User: The target is a DinB family protein from Actinomycetes.

Target sequence: MSTEHDEILAMLANQRDSLLITVRGLSDEDARKRTTVSELTLGGLVKHVTACQAFWTRVFVEADGVLPEGMINSDQYRMTEEETLAGLVADYAAAFEATERAVAGQADLGREVPLPVFPWGPQETQYWSVRRILLHLLRETAHHCGHADIIRESLDGANTTAQWA

Starting minibinder sequence: RRELRRREGEYTEEDEEIYFINFKRVFQRAAERRGGADLQWDIFDDAPDLLVALGIVEPLDDDDVDELVDML

Co-folded model of the target and the binder:
Amino acid sequence: MSTEHDEILAMLANQRDSLLITVRGLSDEDARKRTTVSELTLGGLVKHVTACQAFWTRVFVEADGVLPEGMINSDQYRMTEEETLAGLVADYAAAFEATERAVAGQADLGREVPLPVFPWGPQETQYWSVRRILLHLLRETAHHCGHADIIRESLDGANTTAQWA
Amino acid sequence: RRELRRREGEYTEEDEEIYFINFKRVFQRAAERRGGADLQWDIFDDAPDLLVALGIVEPLDDDDVDELVDML
């Protein structure tokens, strides 16, 4: 792997860890709790980011332009009563490890792959490099880390920066 | 400005169907305004986040759709 591979994986891991810090020490009940005017919850965000991680990894690994069945849903934002935070965190860890293996298998991050096309959206196929997909995933994770930080502070005052220590 | 009804109880199958309808409309309107596929994946990420965050449980009218698209 190149220096670029290592740097991108390091930044992705940094944001993964930032998200996981926001749920440190939480009960399942607290992870389901709405603590702001938003319907977003900490458990829901871990679940959603896991789905994003898996989706974007599939896009560059399969490189087939296929939109997975059932991908468009709001259930991925909601931690159910049957789910546990520990389980969602384990799922996230597994999805992240799959991304790490997939990136290690990419000799050229400049390789372009087709993005899925929605039946009810524009029909022109768009192509991104693997690099662009990984940067997009970083954007998505960091965006939700910001949401999670505020949700966690509203819950019990815990601060992500203070917890890194 | 019309006040949209927000979810107060447990999430239902009807809520999911309304979410899906609203997402499709917002996505299609945004794509129409931009005239192509550019930035559709930002819309794919941001529109679901916004719709979920707002917790709207009713179909959006055209003005609501336009307002949400303006936010994206």

Advisor: All structures and binding outcomes here are computational predictions, and none has been measured.

User: The first trial is A to L at binder position 53. Is this version a better binder than the starting design, our reference?

Advisor: No, it is predicted to be poorer. Binder A53, in helix 2, rests against target L40 and shares a backbone hydrogen bond with E39. The variant cannot be placed reliably on the target, perhaps because leucine needs more room than this close approach allows.

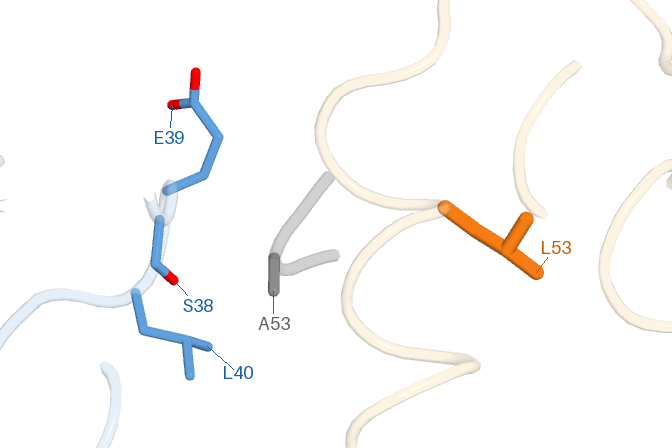
A to L at position 53, overlaid on the reference pose, with the old side chain gray, the new one orange and target S38, E39 and L40 blue. Each close-up shows one of several predicted models, with close polar atoms joined by dashes; only those that persist from model to model count as bonds in the text.

User: Does K to M at position 24, with D to L at position 45, outperform the reference?

Advisor: No, it is predicted to underperform. Binder K24 lies against target W120, while binder D45 hydrogen-bonds to target H136 and touches E140. Leucine cannot make that bond, but with paired substitutions and no dependable pose, the cause stays open.

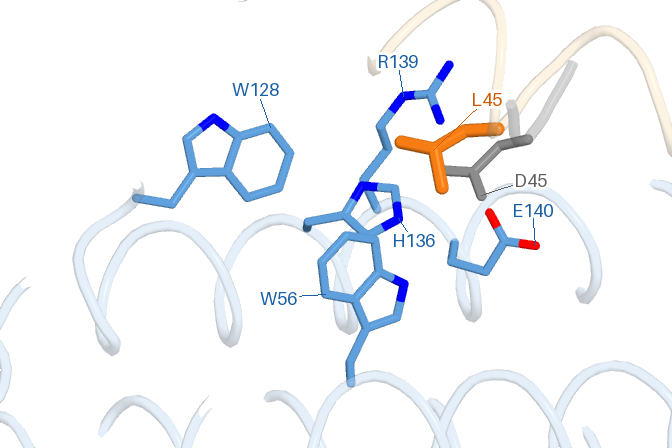
D to L at position 45, with target W56, H136, R139 and E140.

User: Suppose K to E at position 24 and W to M at position 41 are introduced. What happens to binding?

Advisor: It is expected to weaken greatly. Binder K24 touches target W120, and binder W41 nestles among target F55, W56, L115, P116, F118 and W128. No convincing complex emerges for the variant. Methionine may underfill that hydrophobic pocket, though the charge reversal could also contribute.

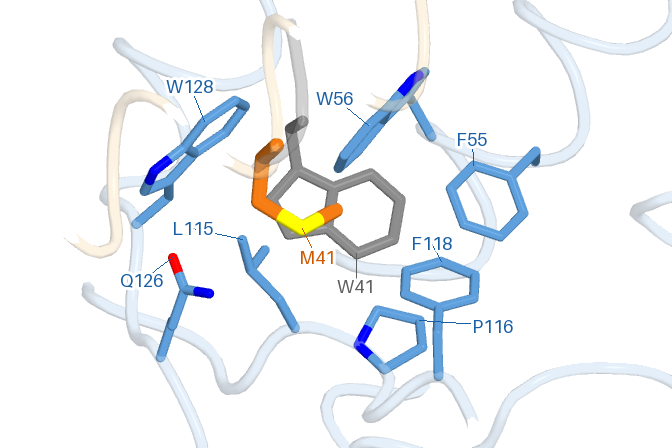
W to M at position 41, with target F55, W56, P116, F118 and W128.

User: Would V to A at position 52 make binding weaker or stronger than the reference?

Advisor: Probably neither, as the predictions are roughly equal. Both binder side chains contact target Y77, suggesting that a methyl group is enough here. The starting design remains the reference.

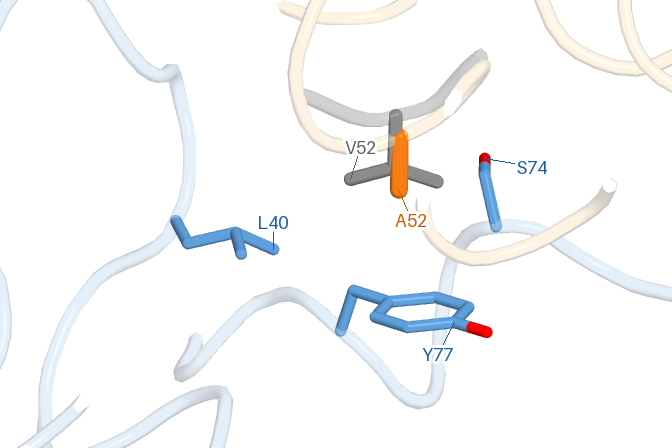
V to A at position 52, with target L40, S74 and Y77.

User: Is the version with F to Q at position 20 and D to R at position 46 a better binder?

Advisor: Yes, it is predicted to be better, and it becomes the reference. Binder F20 leans on target I72, whereas Q20 hydrogen-bonds to that residue's backbone. Binder R46 gives up the salt bridge from D46 to target R139 and finds no steady partner, but binder D42 now pairs with R139. Either substitution could be responsible for the gain.

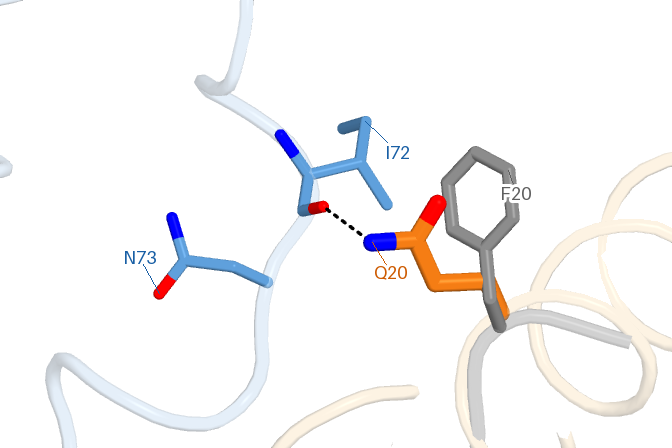
F to Q at position 20, with target I72 and N73.

User: Does D to N at position 45, with D to K at position 49, outperform this new reference?

Advisor: No, it is predicted to underperform by a wide margin, with no reliable pose. In the reference, binder D45 hydrogen-bonds to target H136 and forms a salt bridge with R139, while binder D49 only grazes target Y77, H143, H144 and H147. Losing the charge that pairs with R139 is a plausible cost, though the lysine may matter too.

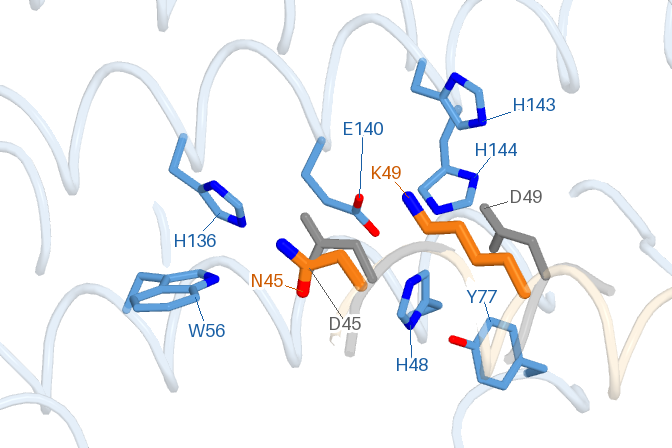
D to N at position 45 and D to K at position 49, overlaid on the reference pose, with target Y77, H136, E140 and H144.

User: Suppose Q to W at position 28 accompanies D to N at position 45. What happens?

Advisor: Binding is expected to weaken sharply. Binder Q28 hydrogen-bonds to the backbone of target W120, which a bulky ring may fail to do, and binder N45 lacks the charge to pair with target R139. The variant's placement is uncertain. Both trials containing N45 fare badly, which casts suspicion on it without isolating it.

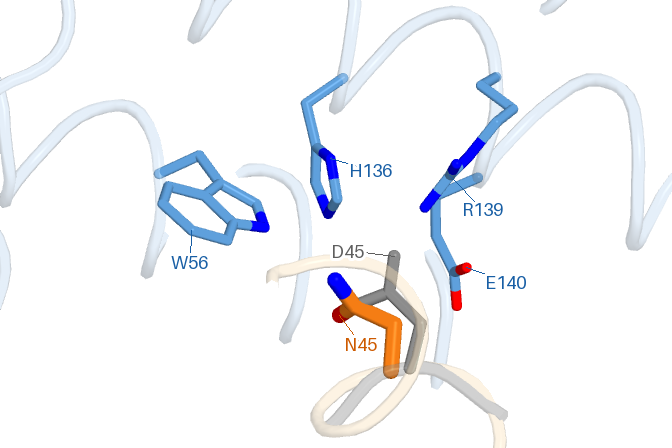
D to N at position 45, overlaid on the reference pose, with target W56, H136, R139 and E140.

User: Would R to V at position 6 bind more weakly or more strongly?

Advisor: The prediction is roughly equal, so the reference stays. Binder R6, in a loop, hydrogen-bonds to the backbone of target V37 but sits near the positive R34. Valine makes no lasting contact. Losing a bond and relieving a repulsion may cancel out, or the position may simply matter little.

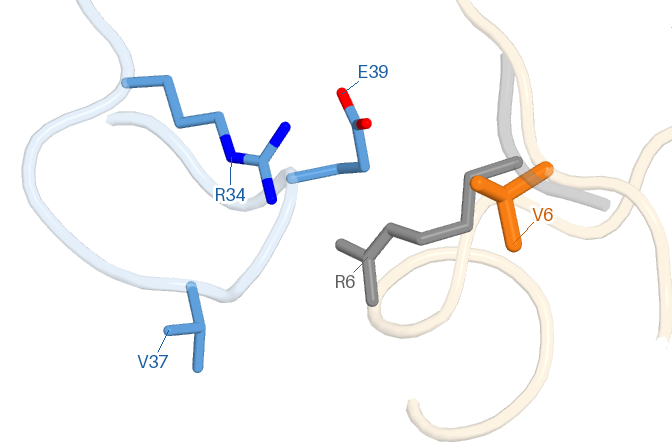
R to V at position 6, with target R34, V37 and E39.

User: Is the version with W to R at position 41 a better binder than the reference?

Advisor: No, it is modelled as poorer. Binder W41 fills the pocket around target W56, F118 and W128 and hydrogen-bonds to Q126. The arginine variant has no well-defined pose. Burying a charge among nonpolar side chains is probably costly, as is losing the broad aromatic ring.

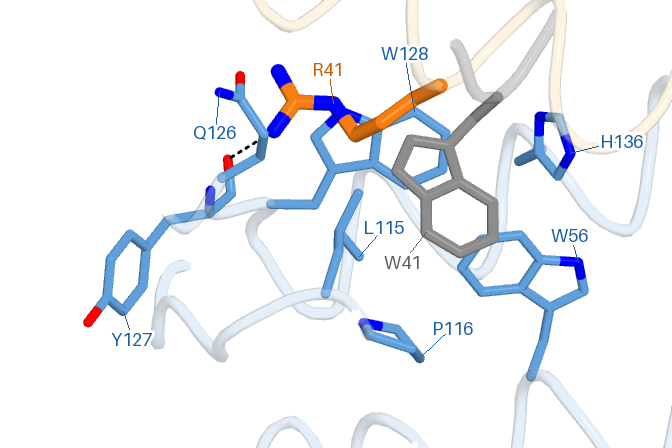
W to R at position 41, with target W56, L115, P116, Q126 and W128.

User: Does R to H at position 7, with F to I at position 27, outperform the reference?

Advisor: No, it underperforms in the predictions. Binder R7 forms a salt bridge with target E39, which histidine only brushes. Binder F27 reaches target F118 and W120, while isoleucine keeps just W120. Hydrogen bonds around target Q126 also rearrange, so the loss cannot be assigned to either substitution alone.

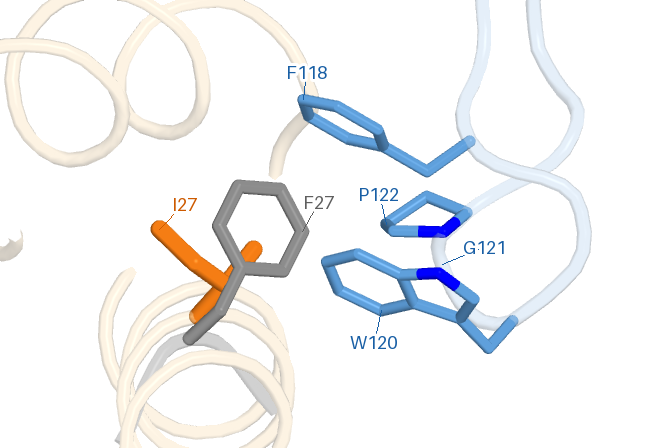
F to I at position 27, with target F118, W120 and P122.

User: Suppose V to G at position 52 is introduced. What happens to binding?

Advisor: It is predicted to weaken. Binder G52 makes a backbone hydrogen bond to target Y77 but loses valine's packing against it. Since alanine is tolerated, the position seems to need at least a small side chain, either to touch the ring or to steady helix 2.

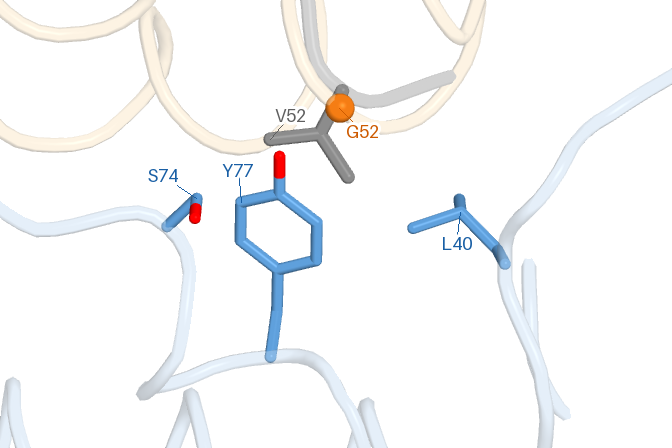
V to G at position 52, with target L40, S74 and Y77.

User: Would A to M at position 31 bind more weakly or more strongly than the reference?

Advisor: More strongly, by prediction, and M31 is carried forward. Both alanine and methionine contact target P122 from binder helix 1, but the longer, flexible side chain may cover the proline ring more fully. Binder V52 also gains contact with target L40.

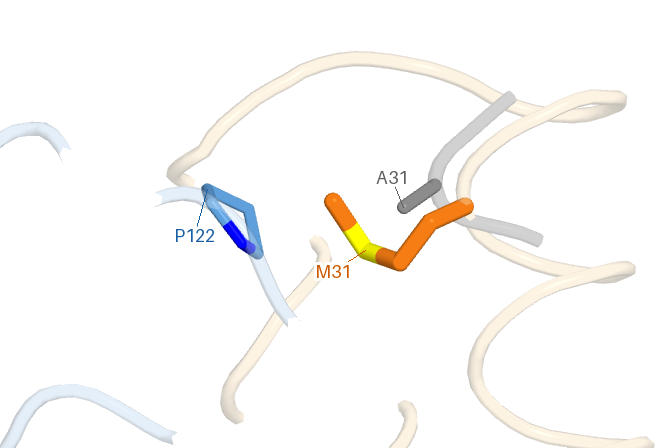
A to M at position 31, with target P122.

User: Is the version with R to W at position 6 and A to H at position 53 a better binder?

Advisor: No, it is computed to be poorer. Binder W6 lies against target E39, replacing arginine's salt bridge to E39 and hydrogen bond to V37. Binder H53 loses alanine's backbone bond to target E39 and its contact with L40, merely skimming that loop. Crowding at position 53 would fit the leucine trial, although W6 may share the blame.

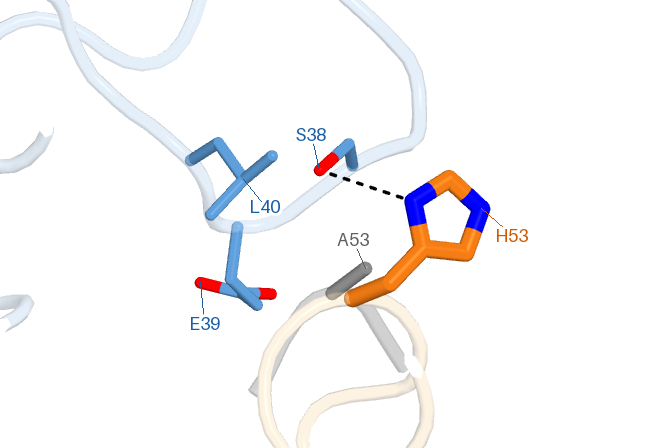
A to H at position 53, with target S38, E39 and L40.

User: Does D to Y at position 45 outperform the reference?

Advisor: No, it is expected to underperform. Binder Y45 contacts target H136, E140 and H143 and hydrogen-bonds to H143, but forfeits aspartate's bond to H136 and salt bridge with R139. Binder Q20 also loses its bond to target I72. A compact acid appears to suit this polar site better, despite the negative E140 nearby.

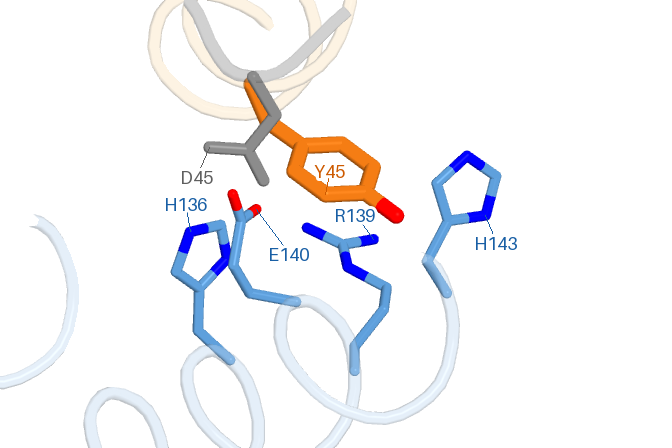
D to Y at position 45, with target H136, R139, E140 and H143.

User: Suppose P to Q at position 48 is introduced. What happens?

Advisor: Binding is predicted to improve, making this the reference. Both binder residues sit against target Y77. Elsewhere, binder W41 gains target M71 while losing L115 and its bond to Q126, so the contacts offer no clear explanation. Removing proline may let helix 2 settle more favorably.

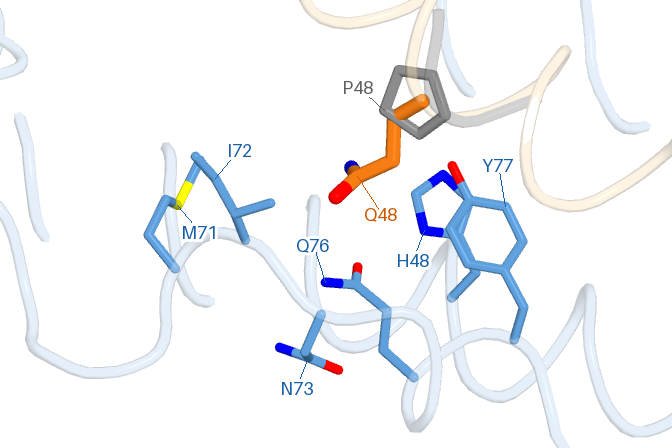
P to Q at position 48, with target M71, I72, Q76 and Y77.

User: Would Y to N at position 11, with F to L at position 23, bind more weakly or more strongly?

Advisor: More strongly in the predictions, and both substitutions are kept. Binder N11 preserves tyrosine's hydrogen bond to target S74 and contact with R78, and adds a bond to D75. Binder F23 touches target I72 and W120, whereas leucine scarcely reaches I72, but binder F44 now meets target W120. The added bond or the repacking could help, and this trial cannot separate them.

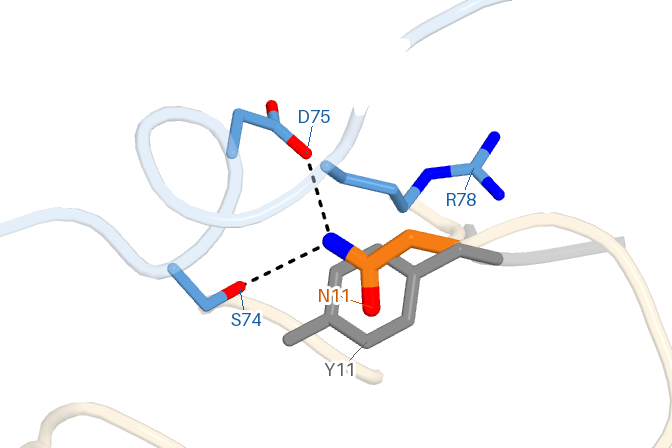
Y to N at position 11, with target S74, D75 and R78.

User: Which design is best overall?

Advisor: The current reference, which has a confidently modelled interface and is predicted to bind far better than the start. It carries N11, Q20, L23, M31, R46 and Q48.

Final sequence: RRELRRREGENTEEDEEIYQINLKRVFQRAMERRGGADLQWDIFDRAQDLLVALGIVEPLDDDDVDELVDML

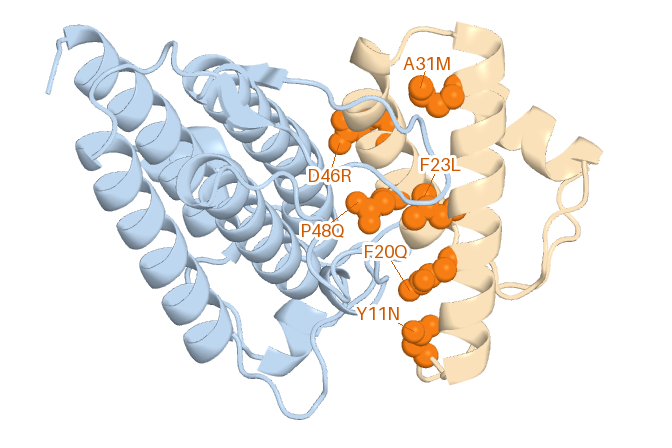
The final complex, with the target pale blue, the binder pale orange and side chains that differ from the start as orange spheres.

User: What does this target want from a binder?

Advisor: The predictions favor a large aromatic at binder position 41, filling the pocket around target F55, W56, F118 and W128, and a small acid at binder position 45, facing target H136 and R139. In the final model, binder D42 also pairs with target R139, and binder R46 with target E140.

Around that core, they favor hydrophobic cover for the target loop from F118 to P122, supplied by binder F27, M31 and F44. The best design also has amides at binder positions 11 and 20, bonding to target S74, D75 and the I72 backbone, though neither substitution is tested alone. Glutamine is preferred to proline at binder position 48, alanine suits 53, and either valine or alanine serves at 52.

The predictions argue against arginine at binder position 41, glycine at 52, bulk at 53 and replacing the acid at 45. On weaker evidence from paired substitutions, they also favor keeping binder R7, F27 and Q28.